# Side-chain changes in a minibinder against a winged helix protein

The binder covered a broad, loop-rich surface of a winged helix DNA-binding domain-containing protein from Actinomycetes. That surface combined a patch of methionine and aromatic side chains with several arginines and stretches of accessible backbone.

Target sequence: MDRVIGRRLRRHSLIETSDDPVGVVRAMCGVHAQVMSAAELSVGLRTNLTRQQVRDALWVDRTLVKTRGPRGTVHLLPAVDLPMWTGALAQLPHRLMLLTPQQTAEVVAAIADALRDAELTADELTEAVVERTGPWAGERVMEAFGGTPWPRWVEAMGTASNLGAMCFAPNKGRKTAYTSPQRWLPGFTPAADGAVELLHAYLRSYGPATQAHFAKWLAAPKRWVNELFERADLEEVDGGWVVRGDTQWPDEPPGGVRLLPYFDAYVVGSHPREVVFPGRAFERALSGGQAGNFPVLLVDGVVAGVWHQKRSGKRIVVTVEPFGTLSKAHLAELDEQVAWVGGFLEGRPELTIGAVAVGGHA

Starting binder, 85 residues: SKKELKKFIKELIKLVKKALKQKNYASQVSIFNEAKDPAFKDSKDEDLYFFFKLMMYFMDDVKDAKEMKKMLKMVLKELKKRLKE

Predicted complex (target, then binder):
Amino acid sequence: MDRVIGRRLRRHSLIETSDDPVGVVRAMCGVHAQVMSAAELSVGLRTNLTRQQVRDALWVDRTLVKTRGPRGTVHLLPAVDLPMWTGALAQLPHRLMLLTPQQTAEVVAAIADALRDAELTADELTEAVVERTGPWAGERVMEAFGGTPWPRWVEAMGTASNLGAMCFAPNKGRKTAYTSPQRWLPGFTPAADGAVELLHAYLRSYGPATQAHFAKWLAAPKRWVNELFERADLEEVDGGWVVRGDTQWPDEPPGGVRLLPYFDAYVVGSHPREVVFPGRAFERALSGGQAGNFPVLLVDGVVAGVWHQKRSGKRIVVTVEPFGTLSKAHLAELDEQVAWVGGFLEGRPELTIGAVAVGGHA
Amino acid sequence: SKKELKKFIKELIKLVKKALKQKNYASQVSIFNEAKDPAFKDSKDEDLYFFFKLMMYFMDDVKDAKEMKKMLKMVLKELKKRLKE
């Protein structure tokens, strides 16, 4: 496992930073971005970018796109990977209760057309969809939920994202706005074998891995994943799978200290959980087997504590709860990582070793 | 079954209450991730599955802990109403 951990650290740019933020996001297989500040930290700690440069890659350069990715969750993805992602995600089943397949197709087409050259809030998009389809798309169904009705078309937002009809735009004030991913990668179409390409990308960064690991990571049906593995030209290593020929391992043991934010891809995608979260980490830093729900202290590629930061003006208190004794060398590296966090967040950091009483473990 | 539905609603209420106690937006989101457990996929109650999807769409417009608290209070009221039915 040491060689597997060492490979993951290198491929995730957690040993040496990379000057290629697109490659970093690709290696993570997307950056969880429901909490945008966590996504910025995940990219920042792997690159030489500031927070503003991460935002510019998304909104100015358009080399990154914000859309729904693995598990139906908002992610930053490389724009050039849109054919792969839409090709893969479109194959996942969707349970639609308020829309027939024909109505779904009409709504998705209306969304794509409305967003082609526009950035629209949900209210503006409702008007545009109703105009292109009919009043039925704007009907407030399921009134049993006490007057928080959304129009019928809203059920198709996940499907529309998976089919490449919508992504996120810059906010309009405090409101979320949507637009077309065609504005990030003009002319793209879903890749015919995008699911295999995605599996290969996952295995390059997180492998060796099993069908169960990939199924959990993508929130995909086990049968669909099993069939995918059979046709994907893979090679078995140590009870898991890698892309055929992807059998190079580092000679050096895993090393380094990192402060990973909430939802960081390294821990979310890495298995077995018992190896990545050894001993106390398994119970302290996982939530029902789910990784990423706690900011973690990573030591030599495995979880060895949790952490939290709290800002008060320029002061940033970084509280670290280690699960064991940190060596003198690891403490020096932790001081460097705390200093890095302070610089990235543009504040004066202060390390406190002590219990973390915030989040799911509070 | 109706019994399984009430048990599930009670579990959701616990998670929402736990999230309401948090002052940090990322902590609230992390607790909410527990509600995305694949067990919802196996639920036979269409109203419950649709209610979960409603919560997901709310999160697109929730930008901070204050807005999340407002959303969670509304969700909690609806879950308590459904539990009594």
């Amino acid at each position: 496992m040491d060689r597997v951990i060492g490979r993951r650290l290198r491929r995730h740019s957690l040993i040496e930073t990379s000057d290629d933020p697109v490659g970093v996001v690709r290696a993570m297989c997307g950056v969880h971005a429901q909490v945008m500040s966590a996504a910025e930290l995940s990219v920042g700690l792997r690159t030489n970018l500031t927070r503003q440069q991460v935002r510019d890659a998304l909104w100015v350069d358009r080399t990154l796109v914000k859309t729904r990715g693995p598990r139906g969750t908002v992610h930053l993805l490389p724009a050039v990977d849109l054919p792969m992602w839409t090709g893969a995600l479109a194959q996942l089943p969707h349970r639609l209760m308020l829309l027939t397949p024909q109505q779904t197709a009409e709504v998705v087409a209306a969304i794509a057309d409305a967003l082609r050259d526009a950035e629209l809030t949900a209210d503006e998009l409702t008007e545009a969809v109703v105009e292109r389809t009919g009043p039925w798309a704007g009907e407030r169904v399921m009134e049993a939920f006490g007057g928080t009705p959304w129009p019928r078309w809203v059920e198709a937002m996940g499907t529309a994202s998976n089919l490449g009809a919508m992504c996120f735009a810059p906010n309009k004030g405090r409101k979320t706005a949507y637009t077309s991913p065609q504005r990030w990668l003009p002319g793209f179409t879903p890749a015919a074998d995008g699911a295999v390409e995605l599996l290969h990308a996952y295995l390059r960064s997180y492998g060796p891995a099993t069908q169960a690991h990939f199924a959990k990571w993508l929130a995909a049906p086990k049968r669909w994943v099993n069939e995918l593995f059979e046709r994907a030209d893979l090679e078995e290593v140590d009870g898991g799978w890698v892309v055929r020929g992807d059998t190079q391992w580092p000679d050096e043991p895993p090393g380094g200290v990192r402060l990973l934010p909430y939802f960081d891809a390294y821990v979310v995608g890495s298995h077995p959980r018992e190896v990545v979260f050894p001993g106390r980490a398994f119970e302290r830093a996982l939530s029902g087997g789910q990784a990423g729900n706690f900011p973690v202290l990573l030591v030599d590629g495995v979880v060895a504590g949790v952490w939290h930061q709290k800002r008060s003006g320029k002061r940033i208190v970084v509280t670290v709860e280690p699960f064991g004794t940190l060596s003198k060398a690891h403490l020096a590296e932790l001081d460097e990582q705390v200093a890095w966090v302070g610089g990235f967040l543009e504040g004066r950091p202060e390390l406190t070793i002590g219990a973390v009483a915030v989040g799911g473990h509070a | 079954s109706k019994k399984e539905l009430k048990k599930f609603i009670k579990e959701l209420i616990k998670l929402v209450k736990k999230a309401l106690k948090q002052k940090n937006y990322a902590s609230q989101v992390s607790i909410f991730n527990e509600a995305k457990d694949p067990a919802f996929k196996d639920s036979k109650d269409e109203d419950l599955y649709f209610f979960f999807k409603l919560m997901m769409y709310f999160m697109d417009d929730v930008k901070d802990a204050k807005e999340m608290k407002k959303m969670l209070k509304m969700v909690l009221k609806e879950l308590k109403k459904r539990l009594k039915e």

All structures and effects on binding were computed from a model of the interface, not measured. Each candidate was built on the current lead, initially the starting binder, and compared with it.

## Q22H, K53L and Y57M

With Q22H, K53L and Y57M, the binder was predicted to hold the target far less firmly. H22 preserved the contacts with target G359, but L53 exchanged a hydrogen bond to the target's R95 backbone for packing against M142 and E155. M57 still met target W150 and V154 but no longer reached E155 or M157. Losing either the bond or the broad aromatic ring may have mattered.

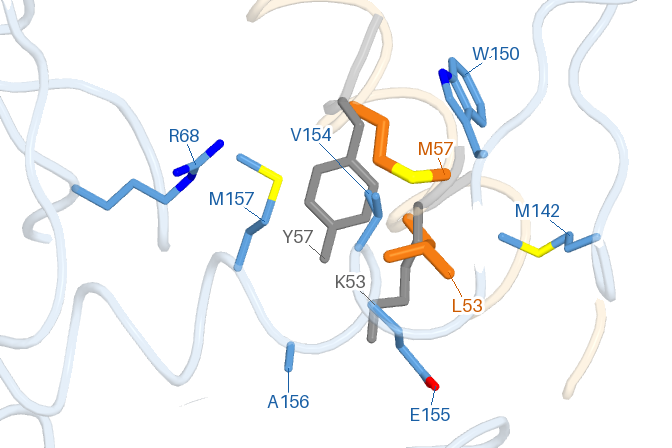
Y57M and K53L near target M142, W150, V154 and E155, with old side chains gray, new ones orange and target residues blue. Here and below, any dashes link polar atoms that lie close in one sampled model; the text follows the consensus of the predictions, so the two can differ.

## K63R

K63R appeared beneficial to predicted binding and gave a new lead. Lysine had hydrogen-bonded to target N171 and T176, whereas arginine bonded to the R174 backbone and still lay against that residue. Its longer reach and flat guanidinium group may suit this loop better.

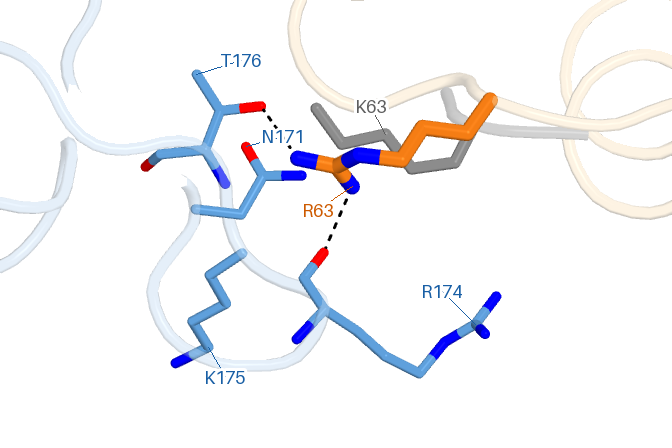
K63R beside target N171, R174 and T176.

## F50M, L54W and D61G

There was reason to expect that F50M, L54W and D61G left binding about the same, and the current lead stood. M50 kept the hydrophobic contacts but lost target E155, while W54 traded target M142 for E143, A144, F145 and W150. G61 gave up the hydrogen bonds to target T176. Gains and losses may have cancelled.

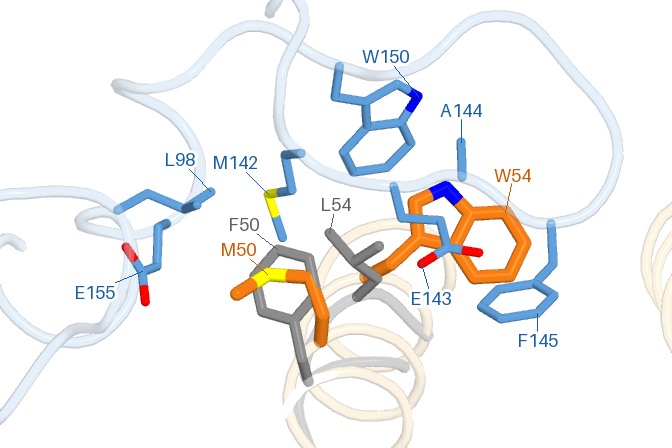
F50M and L54W among target L98, M142, F145 and W150.

## E34I and E78R

With E34I and E78R, the modelled hold on the target was far weaker. Binder E34 had hydrogen-bonded to target S287, which an isoleucine side chain cannot do, and E78R reversed a charge beside target F145. The candidate could not be placed reliably, so its contacts were unknown.

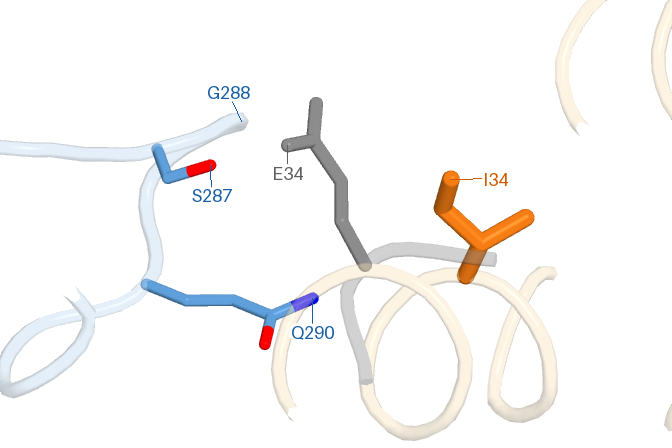
E34I laid onto the earlier design's pose, near target S287 and Q290.

## F51L

F51L appeared highly detrimental to predicted binding. Binder F51 had rested against target F145, and no dependable arrangement emerged with leucine. Hydrophobicity alone seemed insufficient here, perhaps because the contact needed the ring's size or flat face.

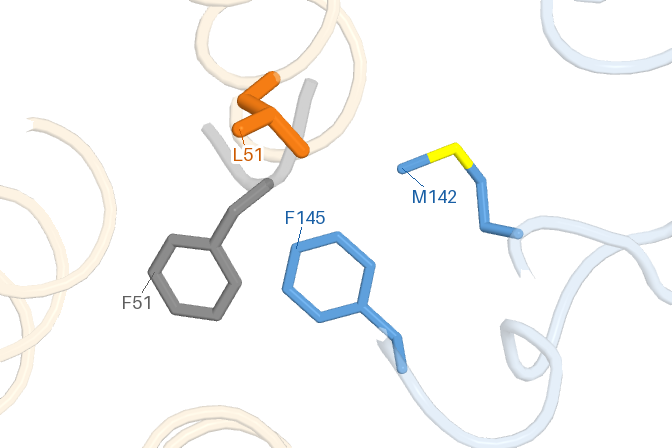
F51L near target M142 and F145.

## M74K

There was reason to expect that M74K made binding much weaker. Binder M74 had also contacted target F145, and the binder's position again became uncertain. A charged amine was probably a poor substitute for methionine beside this nonpolar ring.

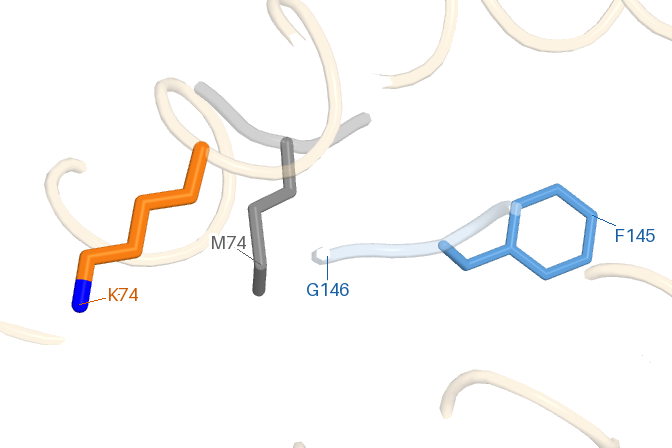
M74K beside target F145 and G146.

## N24E, S27A and L54F

With N24E, S27A and L54F, the binder was predicted to hold the target more firmly, and all three were carried forward. E24 turned a glancing contact with target H308 into packing and a hydrogen bond, while A27 lost the bond to target Y262. Where leucine had met only target M142, F54 also reached L98, W150, V154 and E155. Fuller packing and the new bond plausibly helped, although no change was tested alone.

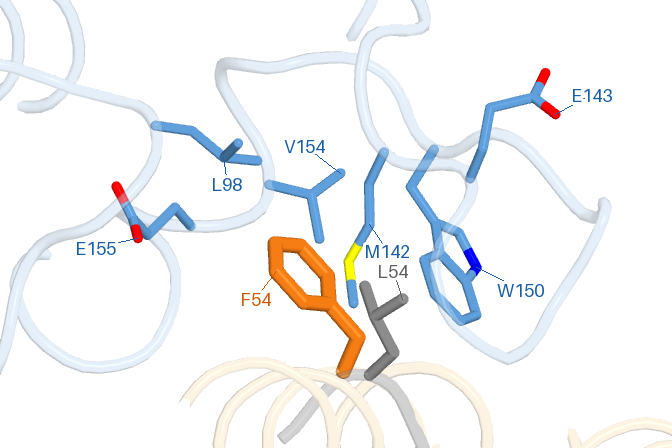
L54F among target L98, M142, W150 and V154.

## Y25L and R63D

Y25L and R63D together appeared detrimental to computed binding. L25 stayed against target V35 but lost tyrosine's hydrogen bonds to Q34. D63 left target R174 for a salt bridge with target K66 and a hydrogen bond to N171. These new partners apparently did not make up for the losses.

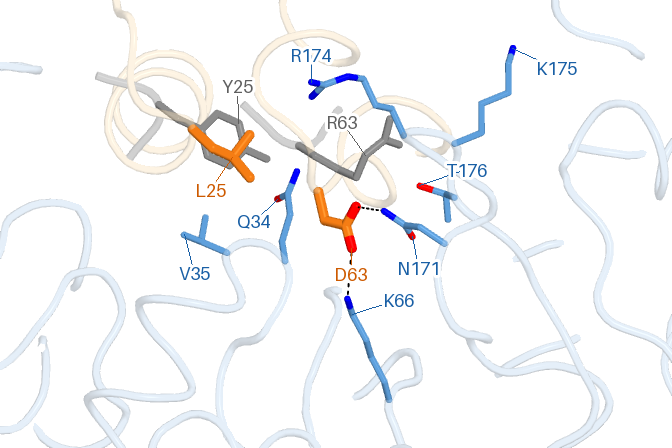
R63D and Y25L with target Q34, V35, K66, N171 and R174.

## N33L

Much weaker binding was expected from N33L. Asparagine had only grazed target F263, Q290 and N293, and leucine found no consistent partner. Nearby, binder S30 lost its hydrogen bond to the target's N293 backbone, and binder E46 elsewhere lost its salt bridge with target R95. The harm may therefore have been indirect.

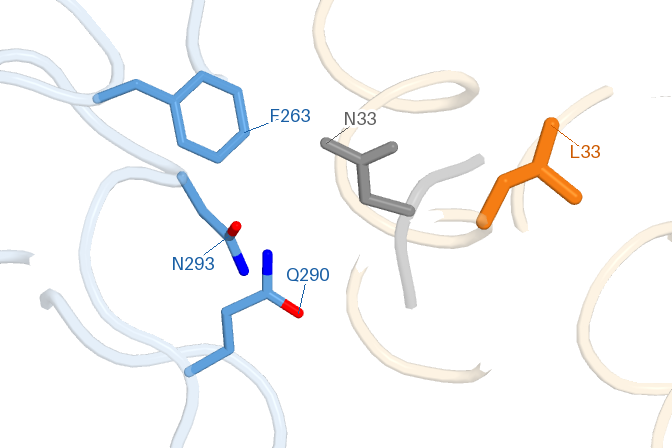
N33L near target F263, Q290 and N293.

## F50Y and R63Y

With F50Y and R63Y, the binder held the target far less firmly in the model. Y50 contacted target L98 and M142 as well as M97, and Y63 retained the interactions with target R174. Some packing disappeared elsewhere, at target F263, G359 and G360, but the local contacts did not explain the decline.

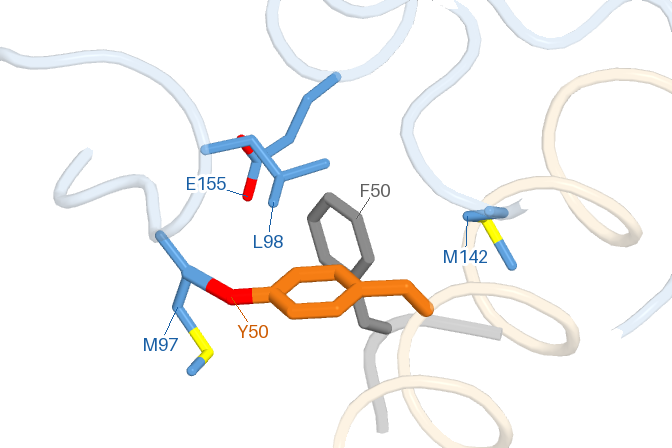
F50Y beside target M97, L98 and M142.

## V29I and M56F

V29I and M56F appeared to harm predicted binding. I29 added target Q34 to its contacts, but F56 lost methionine's packing against target G72 and T73. Binder Y25 and M59 also lost hydrogen bonds to target Q34, although binder N33 gained one. The bulkier side chains may have disturbed the fit around these loops.

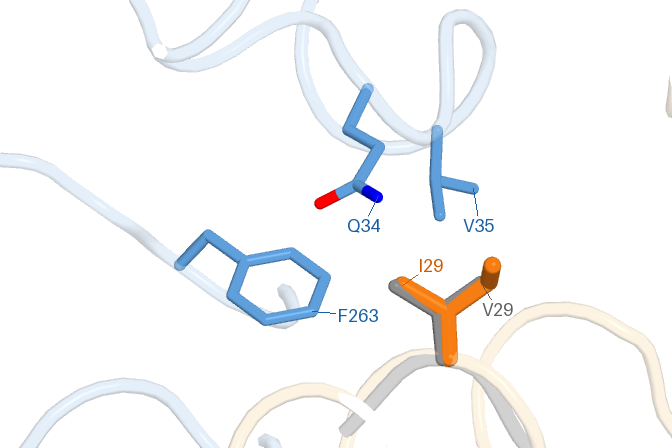
V29I beside target Q34, V35 and F263.

## N33L and R63N

There was reason to expect that N33L and R63N made binding much weaker. L33 again lacked a stable partner, and N63 only brushed target N171 and R174. The binder shifted, gaining a salt bridge to target R71 but losing hydrogen bonds to H308 and G359. Because N33L had been damaging alone, the contribution of R63N was unclear.

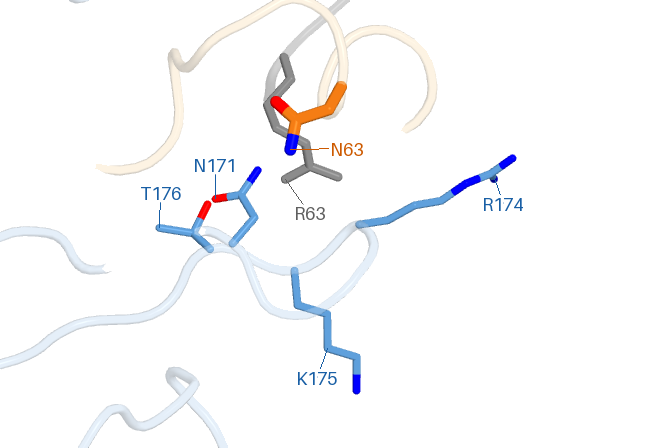
R63N near target N171, R174 and T176.

## E78D

With E78D, the binder was predicted to hold the target about as firmly, and the change was not kept. Aspartate settled against target F145 and G146, which glutamate had only skimmed, while interactions with target R95 were lost elsewhere. With the charge preserved, side-chain length seemed to matter little.

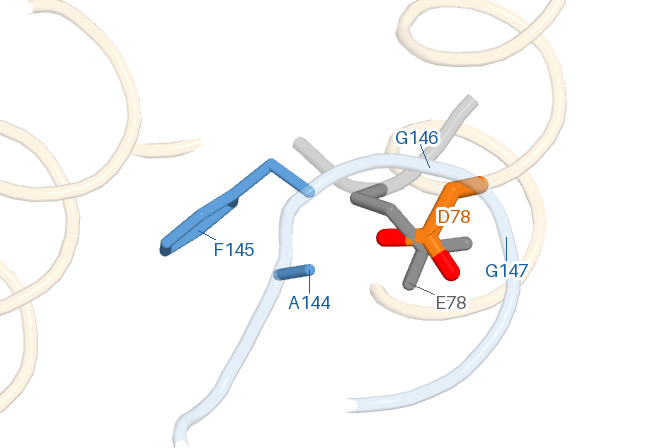
E78D beside target F145 and G146.

## K36Y and D47L

K36Y and D47L appeared beneficial to modelled binding, and both entered the current lead. Lysine had made no lasting contact, whereas Y36 hydrogen-bonded to the target's R71 backbone and lay against T73. L47 replaced a carboxylate at the fringe of target M97 with nonpolar packing against F145. Either newly engaged position could have supplied the gain.

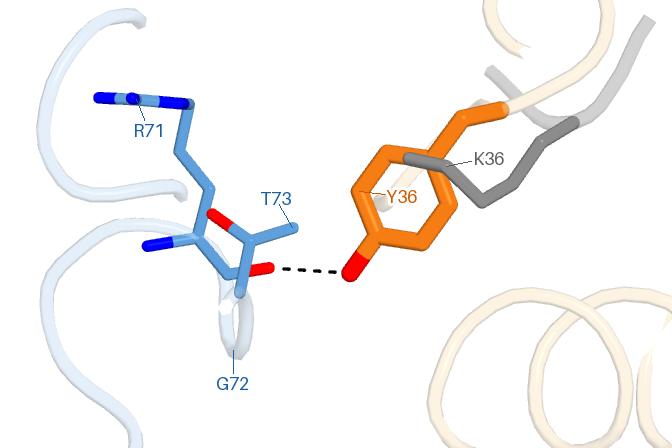
K36Y beside target R71, G72 and T73.

## E24W

E24W was expected to make binding much weaker. Tryptophan spread across target H308, K310 and V358 but lost the hydrogen bond to H308. The backbones of binder K41 and S43 also lost their bonds to target R95. Glutamate's polar interaction seemed more valuable than wider coverage.

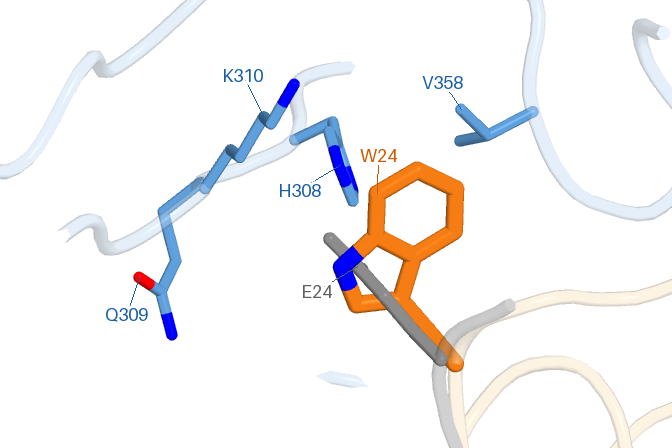
E24W among target H308, K310 and V358.

## A27S, I31K and K41Q

With A27S, I31K and K41Q, the predicted hold was far weaker, and no reliable placement emerged. A27S restored the starting residue, while K41Q altered one that had bonded to target R95 and A219. I31K put a charge where isoleucine had lain against target G359 and G360, a plausible cause that was not tested separately.

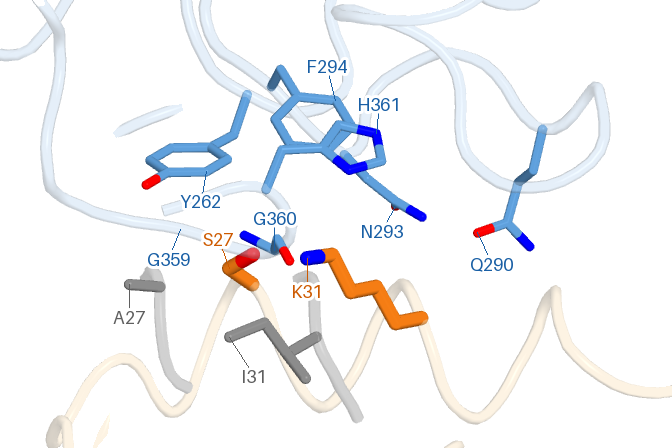
I31K and A27S laid onto the earlier design's pose, near target Y262, G359 and G360.

## The final design: N24E, S27A, K36Y, D47L, L54F and K63R

The best design was the candidate that added K36Y and D47L. Its interface was modelled with confidence, and its predicted binding was far better than that of the starting binder.

Final sequence: SKKELKKFIKELIKLVKKALKQKEYAAQVSIFNEAYDPAFKDSKDELLYFFFKFMMYFMDDVRDAKEMKKMLKMVLKELKKRLKE

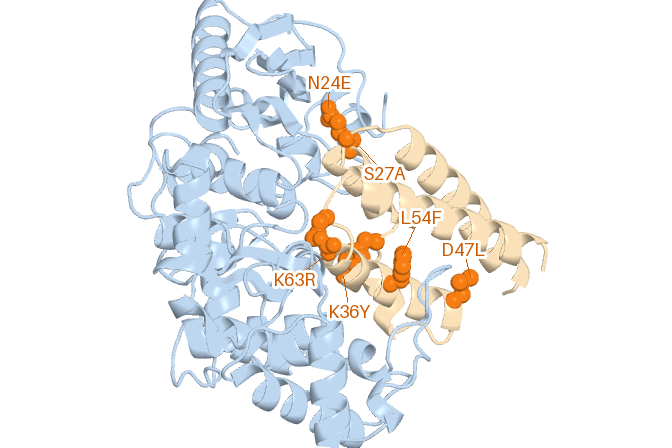
The final complex, with the target pale blue, the binder pale orange and side chains that differ from the start as orange spheres.

The predictions favored a large hydrophobic face on the binder's fourth helix. There, L47, F50, F51, F54 and Y57 covered the target patch around M97, M142, F145 and W150. Single changes supported phenylalanine over leucine at binder position 51, and methionine over lysine at 74 on the next helix.

Around this face, the predictions favored specific polar partners, most clearly binder E24 for target H308 and binder R63 for the target's R174 backbone. The final model also paired binder Y36 with the target's R71 backbone, binder E34 with target S287, and the binder's acidic D60, D64 and E67 with target R68 or R174.

The changes most clearly to avoid were F51L, M74K, E24W and N33L, each sharply unfavorable alone. The last two suggested that a greasier side chain was a poor trade for a polar one at those sites, even when it touched more of the target or replaced a residue that made little contact.